Reviewing an antibody Fv against a DUF736 protein

The target is a bacterial DUF736 domain-containing protein, possibly one domain of it: MTTIGIGTLYRNHDIIEGPVRTLLFQDRIRLVPNPHAAESPRAPDLLVYSGDDHEIGGAWACRREDRSVSYNVQIRDPHVSRPIHATLCQSTQDDDRFDLFWSH

Its site combines a face of beta strands with neighbouring loops, one rich in charged residues.

The starting binder is an antibody Fv: VH: QVQLVQSGAEVKKPGSSVKVSCKASGGYVFNYGTHWVRQAPGQGLEWMGIIYFFDGSTYYNQRFKGRVTITADESTSTAYMELSSLRSEDTAVYYCARDEGFGHYYDTLSVWGQGTLVTVSS VL: DIVMTQTPLSLSVTPGQPASISCRSSQSLLDSDGDNLLHWYLQKPGQSPQLLIYEASYRDSGVPDRFSGSGSGTDFTLKISRVEAEDVGVYYCMQNVQSPKTFGQGTKLEIK

Predicted structure:
């Protein structure tokens, strides 16, 4: 099994936020709409901020065949040699809950 | 960059089944669906279905009426497509396809396997 | 199912001349974000299909700028400004706005 839950986040207005915990990374993050997302298909749809408000990554929407939305998330920290790759999935039971799963 | 390597060509009799494999290497396999698309000789492309490794969800083209089963083994990064009750009309090249890397993609099928010829004859 | 209709189904082009391929869909290909979920592929002889244009107008990495895509909603066009010998093959449009994903019939491009 390669899918591991590393956080439960909640939407507050336009921001998805909550705690993330892995062996090497523990912080409260905020995913904030990128005002420049429409300027390039390579631009992330959301920007990822650390608990102390440094931009540490991005999230890219990936629509599933059933038209549900998930995000491919990358978190980079200059003090961590490898980025964290994860999938953020909206809960089917609570539209404001998002679960973050580690992807290697 | 991700690479998709498929199993070898097969010759099958009508009424039997075929199972084609698609092994992904490189890149991040987890976050994307693996599609199956076929192409009969001299014909166009036909989407058969998709599997998401993330949760094992599958979606099928209804045209195949339950004859297609798509599975995956996440531990080996391999998807499988099984087509049962084969007919001569199922003679085709079968492709797997998916996206690679991070970006804002909507299952654009940016990476394709080399194809697997399945010949159904009596 | 969304029906994708390509025209022409075949065309012969003198090298250096432009080519234009139309793709029409039976329903709008706009998603809720306003993106056109229409993509173009080239299948060169003996090869797997390769992505050329995604979301109607964005070139995939490594695709020459002589290829361009345009259109919105139900009408889309792929243009090659100056056809080269390496452009021969079959061109397909595909939609992924609605399941099942569907392709056009293909347009075979040949050099005169």
């Amino acid at each position: 099994m390669t899918t591991i839950g590393i956080g439960t986040l909640y939407r507050n207005h336009d921001i998805i936020e909550g705690p993330v915990r892995t062996l090497l990374f523990q912080d409260r993050i905020r995913l904030v709409p990128n005002p420049h997302a429409a300027e390039s298909p390579r631009a992330p749809d959301l920007l990822v901020y650390s608990g102390d408000d440094h931009e540490i990554g991005g999230a890219w929407a990936c629509r599933r065949e059933d038209r549900s939305v998930s995000y491919n998330v990358q978190i980079r920290d200059p003090h961590v040699s490898r980025p964290i790759h994860a999938t953020l999935c909206q809960s089917t039971q609570d539209d404001d809950r998002f679960d973050l799963f580690w992807s290697h | 960059q991700v690479q998709l390597v498929q199993s070898g060509a097969e010759v099958k009799k009508p009424g039997s089944s075929v199972k084609v494999s698609c092994k992904a290497s490189g890149g991040y396999v987890f976050n994307y669906g693996t599609h199956w698309v076929r192409q009969a000789p001299g014909q166009g492309l036909e989407w058969m279905g998709i599997i998401y490794f993330f949760d094992g969800s599958t979606y099928y083209n209804q045209r195949f009426k339950g004859r297609v089963t798509i599975t995956a083994d996440e531990s080996t990064s391999t998807a499988y497509m099984e087509l049962s009750s084969l007919r001569s009309e199922d003679t085709a090249v079968y492709y797997c396809a998916r996206d690679e890397g991070f970006g804002h993609y909507y299952d654009t099928l940016s990476v394709w396997g080399q194809g697997t010829l399945v010949t159904v004859s009596s | 199912d969304i029906v994708m209709t390509q025209t022409p189904l075949s065309l012969s082009v003198t090298p250096g001349q432009p080519a234009s391929i139309s793709c029409r869909s039976s329903q709008s290909l706009l998603d809720s974000d306003g993106d056109n979920l229409l993509h173009w592929y080239l299948q060169k002889p003996g090869q797997s299909p390769q992505l050329l244009i995604y979301e109607a107008s964005y070139r995939d990495s490594g695709v020459p700028d002589r290829f361009s895509g345009s259109g919105s909603g139900t009408d889309f066009t792929l243009k090659i400004s100056r056809v080269e010998a390496e452009d021969v093959g079959v061109y397909y449009c595909m939609q992924n706005v609605q399941s099942p994903k569907t392709f056009g019939q293909g347009t075979k491009l040949e050099i005169k």

All structures and binding effects here are computed, not measured. Binder residues carry HC (heavy chain) or LC (light chain), and unprefixed residues belong to the target. Numbering is sequential along each chain.

The first swap is HC Y52->Q, at a tyrosine that lies against target R64 and E65 and hydrogen-bonds to the E65 backbone. Predicted binding is weaker than for the start, which remains the current lead. No reliable pose emerges; glutamine probably cannot replace the ring's broad surface.

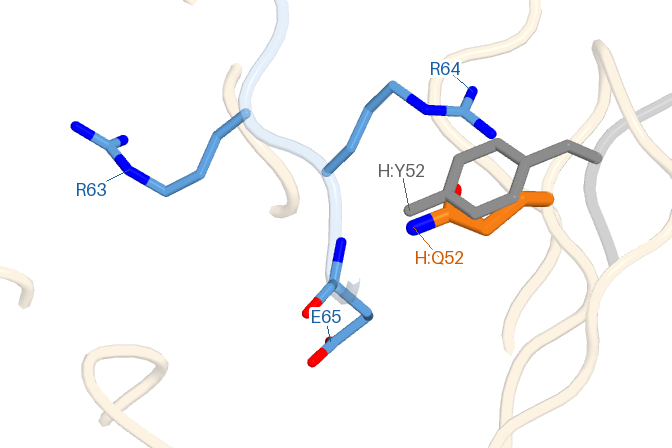
HC Y52->Q beside target R63, R64 and E65, with the old side chain gray, the new one orange and target residues blue. Here and below, any dashes link polar atoms that lie close in one sampled model; the text counts only contacts that most of the models share.

Next comes HC Y52->W / HC F102->M / LC D31->V / LC S99->Y. Besides the same tyrosine, this replaces a ring on W60, N72 and H85, a salt bridge to R63 and a hydrogen bond to E65. Predicted binding is greatly reduced. The binder's placement is uncertain, and no single swap can be blamed.

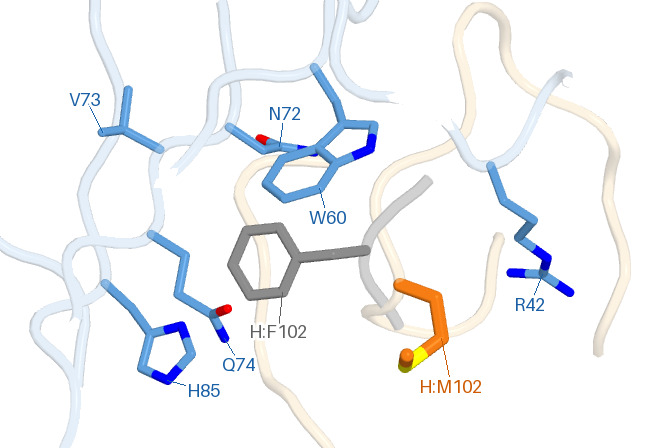
HC F102->M, overlaid on the earlier pose, near target W60, N72 and H85.

HC N31->F changes a CDR-H1 asparagine that hydrogen-bonds to N72 and T87. The result is much weaker predicted binding. There is no dependable pose, but phenylalanine cannot make those bonds and may be too bulky for this polar spot.

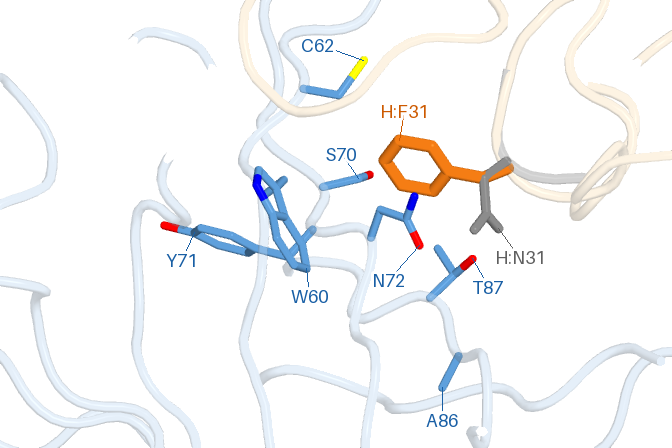
HC N31->F with target S70, N72 and T87.

HC F30->L alters the adjacent residue, which rests on T3 and S103. Predicted binding is essentially unchanged, and the swap is not kept. Leucine only grazes N72, T87 and S103, while HC N31 trades its T87 hydrogen bond for bonds to R64 and S70, perhaps offsetting the lost packing.

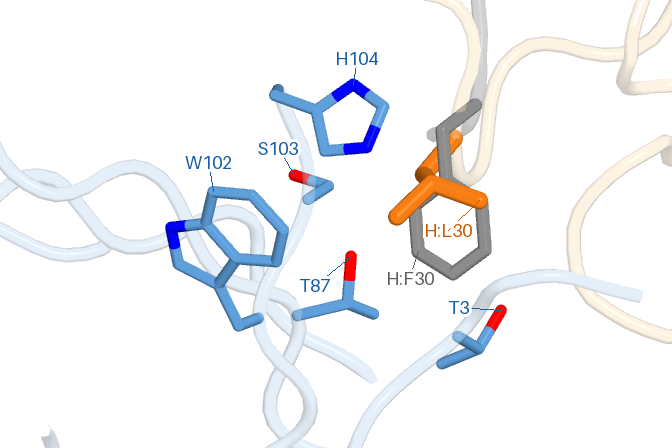
HC F30->L with target T3, T87 and S103.

In HC Y28->H / HC E100->D / HC H104->R / LC D60->Y, the old tyrosine lies on H85, and the old histidine meets P41 and D45, bonding backbone to backbone with P41. Neither acid has a steady contact. Predicted binding is improved, making this the current lead. HC H28 stays on H85, and HC R104 keeps the P41 bond and D45 contact while adding a hydrogen bond to the A37 backbone. Arginine's reach may help, but its contribution is not isolated.

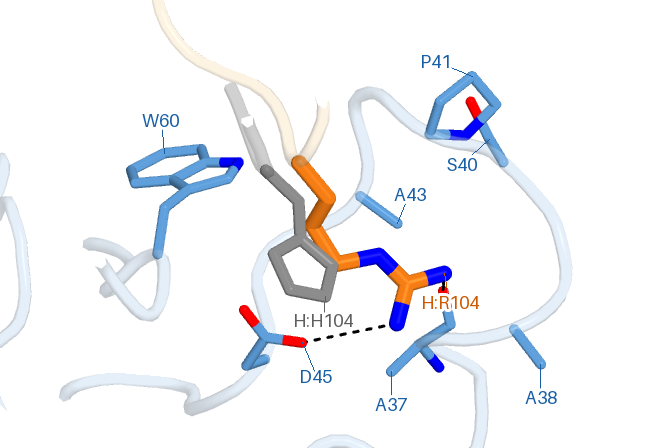
HC H104->R with target A37, P41 and D45.

On that background, HC F30->Q / HC F102->S / HC D107->P / LC L37->F is tried. HC F30 touches S103; HC F102 covers W60, N72 and Q74, its backbone bonding to R42; HC D107 sits near like-charged E65; and LC L37 meets R63. Predicted binding is reduced. The glutamine contacts N72, the new phenylalanine retains R63, and proline finds no steady partner. Serine merely brushes P41, R42 and W60, so lost aromatic packing may outweigh any relief of charge repulsion.

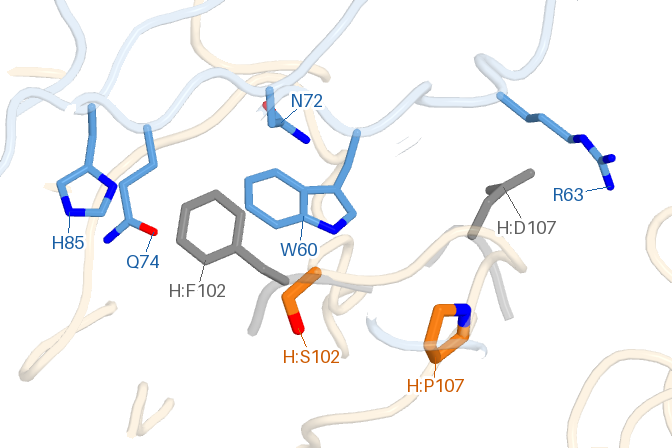
HC F102->S / HC D107->P with target W60, R63, N72 and Q74.

HC H28->S / LC K101->R replaces a ring on H85 and a CDR-L3 lysine salt-bridged to E65. This design has far weaker predicted binding. With no trustworthy pose, lost ring packing and altered salt-bridge geometry are both possible causes.

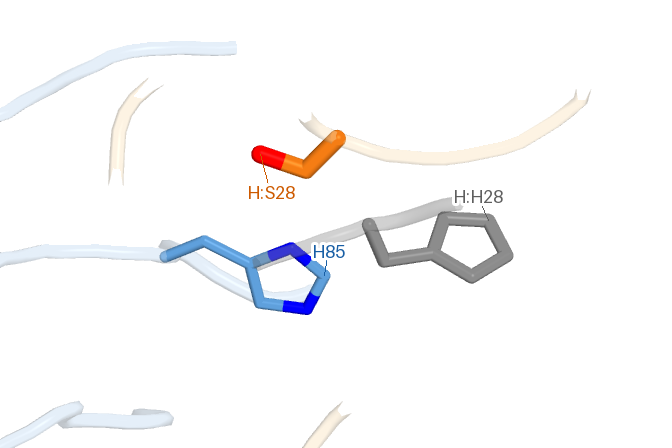
HC H28->S, overlaid on the earlier pose, beside target H85.

HC Y52->P / HC R104->K exchanges the tyrosine on R64 and the E65 backbone, along with the arginine engaging A37, P41 and D45. Predicted binding is sharply reduced, and the complex cannot be modelled with confidence. Losing the tyrosine again is a plausible cause, although proline may also distort CDR-H2 and lysine may contribute.

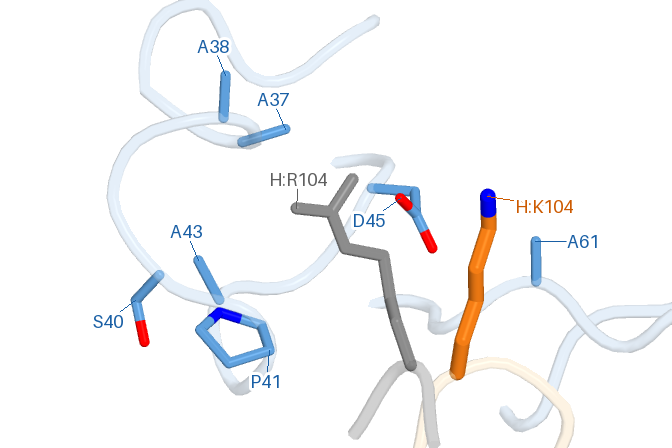
HC R104->K with target A37, P41 and D45.

Another design carries HC F54->R / HC Y59->P / HC Y106->S / LC S99->N. In order, the old residues contact the T87, C89 and F101 patch; E65 and D66; A61 through R63; and E65. Predicted binding is much weaker. No clear pose results, but removing aromatic rings across the site probably costs considerable packing.

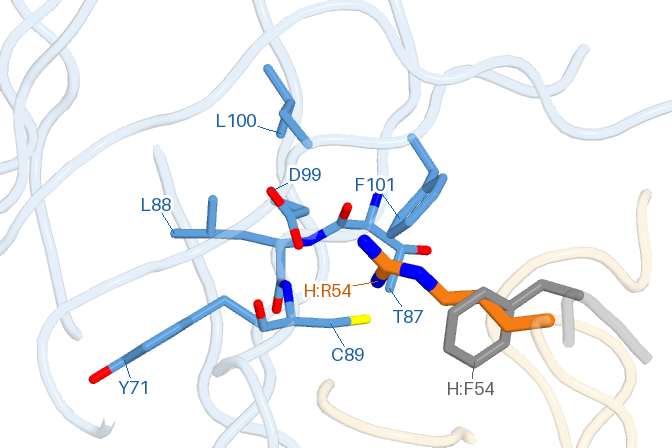
HC F54->R, overlaid on the earlier pose, near target T87, C89 and F101.

HC Y32->F takes the hydroxyl off a CDR-H1 ring in slight contact with N72. Predicted binding is stronger, and this becomes the current lead. Phenylalanine touches N72 just as lightly, so the contacts do not explain the gain.

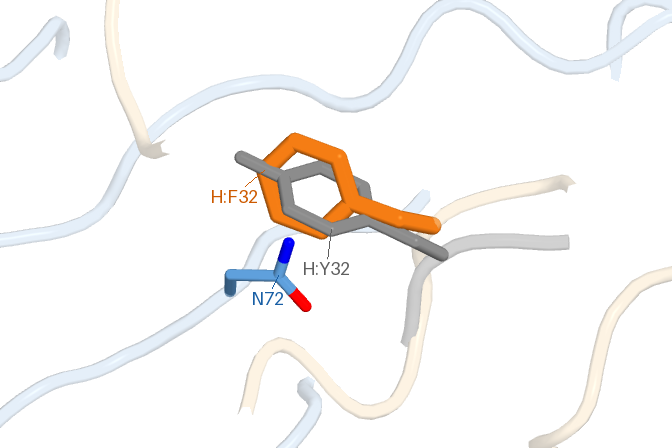
HC Y32->F beside target N72.

HC S57->A / LC Y58->K changes a CDR-H2 serine that skims R64 and a CDR-L2 tyrosine with no steady contact in the current lead. Predicted binding is improved, and both swaps are carried forward. Alanine still skims R64 and lysine has no lasting partner, leaving the cause unclear.

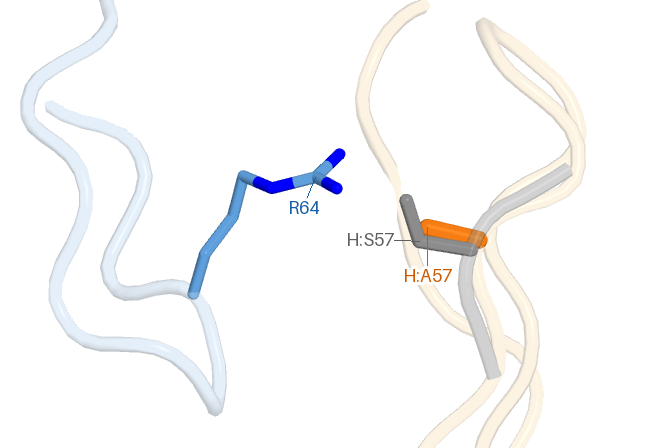
HC S57->A beside target R64.

LC N96->S shortens a CDR-L3 residue that only brushes R63. Predicted binding is greatly reduced. Serine makes no steady contact and LC S99 stops packing against E65, although HC R104 gains bonds to A37 and D45. The asparagine may hold CDR-L3 in shape against the charged loop.

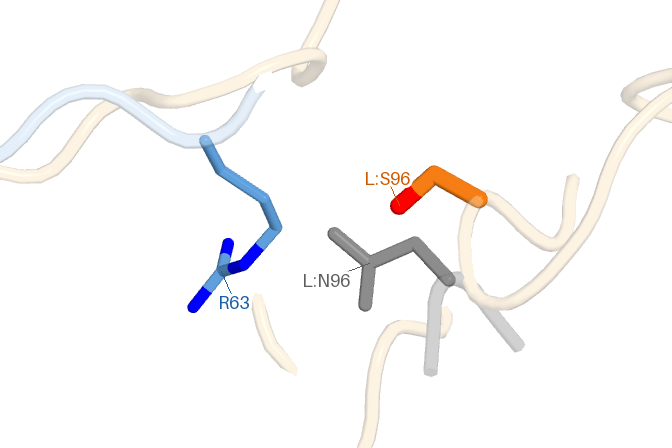
LC N96->S beside target R63.

LC K101->R, now alone, replaces the lysine paired with E65. Compared with the current lead, predicted binding is far weaker. Arginine keeps the salt bridge, while HC F102 loses its backbone bond to R42 and HC R104 gains a bridge to D45. These contacts explain little, but the larger charged group may fit less well between the chains.

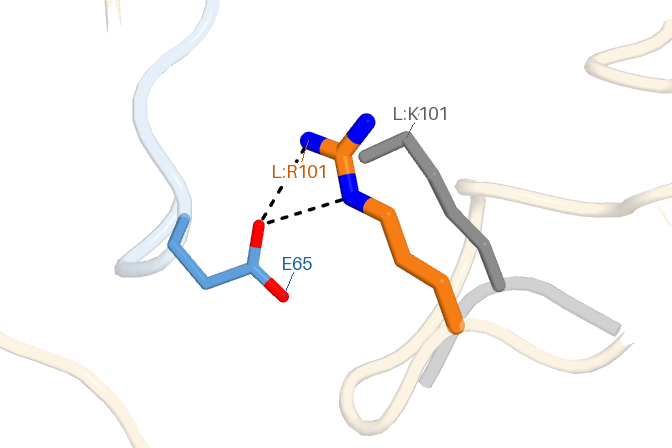
LC K101->R beside target E65.

LC N96->S / LC K101->R combines the swaps at the residues facing R63 and E65. Again predicted binding is much weaker. The E65 bridge persists and some heavy-chain packing is gained, but serine has no steady partner, and HC Y105, HC Y106 and LC L37 lose P41, C62 and R63, respectively. Neither swap appears to compensate for the other.

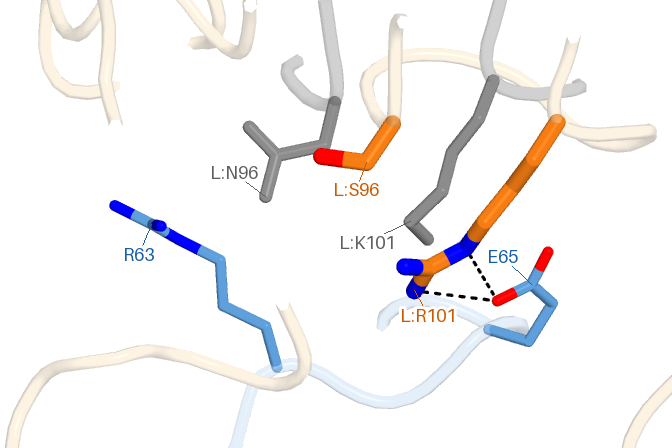
LC N96->S / LC K101->R with target R63 and E65.

In HC H28->Y / HC G103->S / LC S57->T / LC V97->L, the histidine rests on H85, the glycine grazes P41, R42 and W60, LC S57 has no steady contact, and the valine backbone bonds to R67. The design shows reduced predicted binding. The first three positions keep their contact patterns, but leucine loses the R67 bond. CDR-H3 also gives up R42 contacts while gaining others at D45 and H85, possibly because glycine's flexibility is gone.

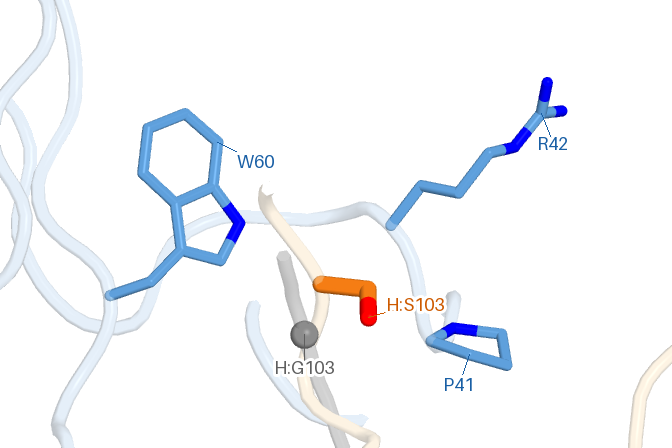
HC G103->S with target P41, R42 and W60.

HC V29->Y / HC F32->Y enlarges a valine without steady contact and restores the hydroxyl near N72. Predicted binding is weaker. The tyrosines only skim H85 and N72, while HC F30 loses S103 and HC F102 loses N72. This fits the earlier preference for HC F32, though the bulkier HC Y29 may also disturb the loop.

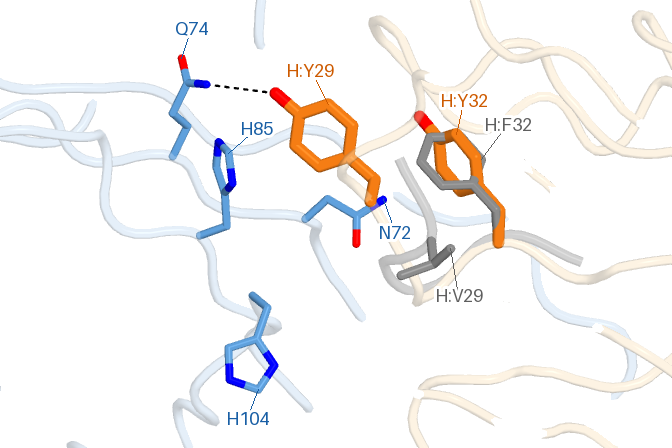
HC V29->Y / HC F32->Y with target N72, Q74 and H85.

HC F30->V / HC F54->L / HC R104->Y / LC L37->F replaces residues touching, in order, H85 and S103; T3, T87, C89 and F101; P41; and R63. Predicted binding is sharply reduced. The pose shifts: valine hardly reaches T87 and S103, leucine keeps only C89, and tyrosine lies on R42 without the P41 bond, while phenylalanine retains R63. Other CDR-H3 contacts with R42 vanish. Smaller side chains on the strands and a displaced CDR-H3 could both contribute.

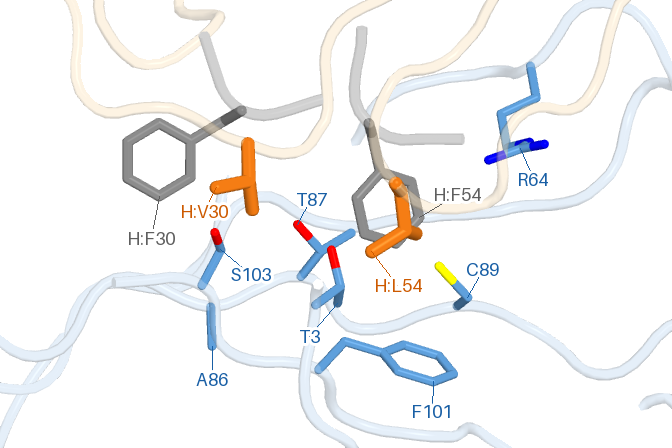
HC F30->V / HC F54->L with target T3, T87, C89, F101 and S103.

The best design overall carries HC Y28->H / HC Y32->F / HC S57->A / HC E100->D / HC H104->R / LC Y58->K / LC D60->Y. Its predicted binding is much stronger than the start's, and its interface is modelled with moderate confidence.

Its sequence is: VH: QVQLVQSGAEVKKPGSSVKVSCKASGGHVFNFGTHWVRQAPGQGLEWMGIIYFFDGATYYNQRFKGRVTITADESTSTAYMELSSLRSEDTAVYYCARDDGFGRYYDTLSVWGQGTLVTVSS VL: DIVMTQTPLSLSVTPGQPASISCRSSQSLLDSDGDNLLHWYLQKPGQSPQLLIYEASKRYSGVPDRFSGSGSGTDFTLKISRVEAEDVGVYYCMQNVQSPKTFGQGTKLEIK

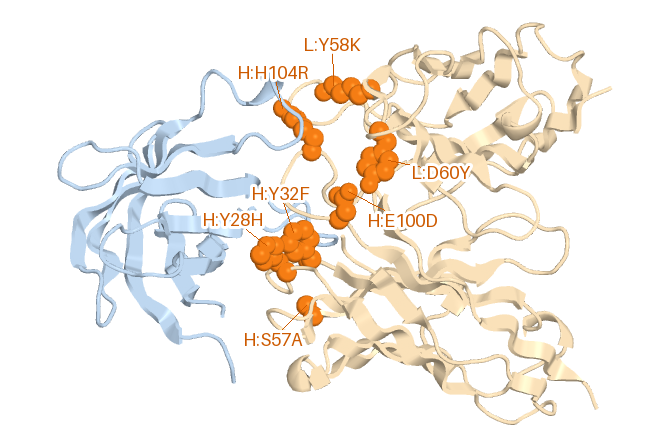
The whole final complex, with the target pale blue, the binder pale orange and side chains that differ from the start as orange spheres.

On the target's strands, the predictions favor aromatic rings around a small polar residue: HC F54 on T87, C89 and F101, HC F102 on W60 and N72, HC H28 on H85, and HC N31 supplying hydrogen bonds. The evidence for these rings comes from combined swaps. Nearby, HC F30 tolerates leucine, and HC position 32 does better with phenylalanine than tyrosine.

Along the charged loop, they favor matched charges and tyrosines. LC D31 pairs with R63, HC D55 with R64 and LC K101 with E65, while HC Y52 and HC Y59 provide both packing and hydrogen bonds. At P41 and R42, the favored CDR-H3 offers backbone bonds from HC R104 and HC F102, packing from HC Y105, and a salt bridge from HC D100 that is present in the final model though absent when that swap first appears.

The predictions argue against replacing HC Y52, putting a bulky ring at HC N31 or stripping several aromatic contacts together. They also disfavor seemingly mild changes in CDR-L3: LC N96 matters despite its slight contact, and arginine does not substitute for LC K101 even when the salt bridge survives.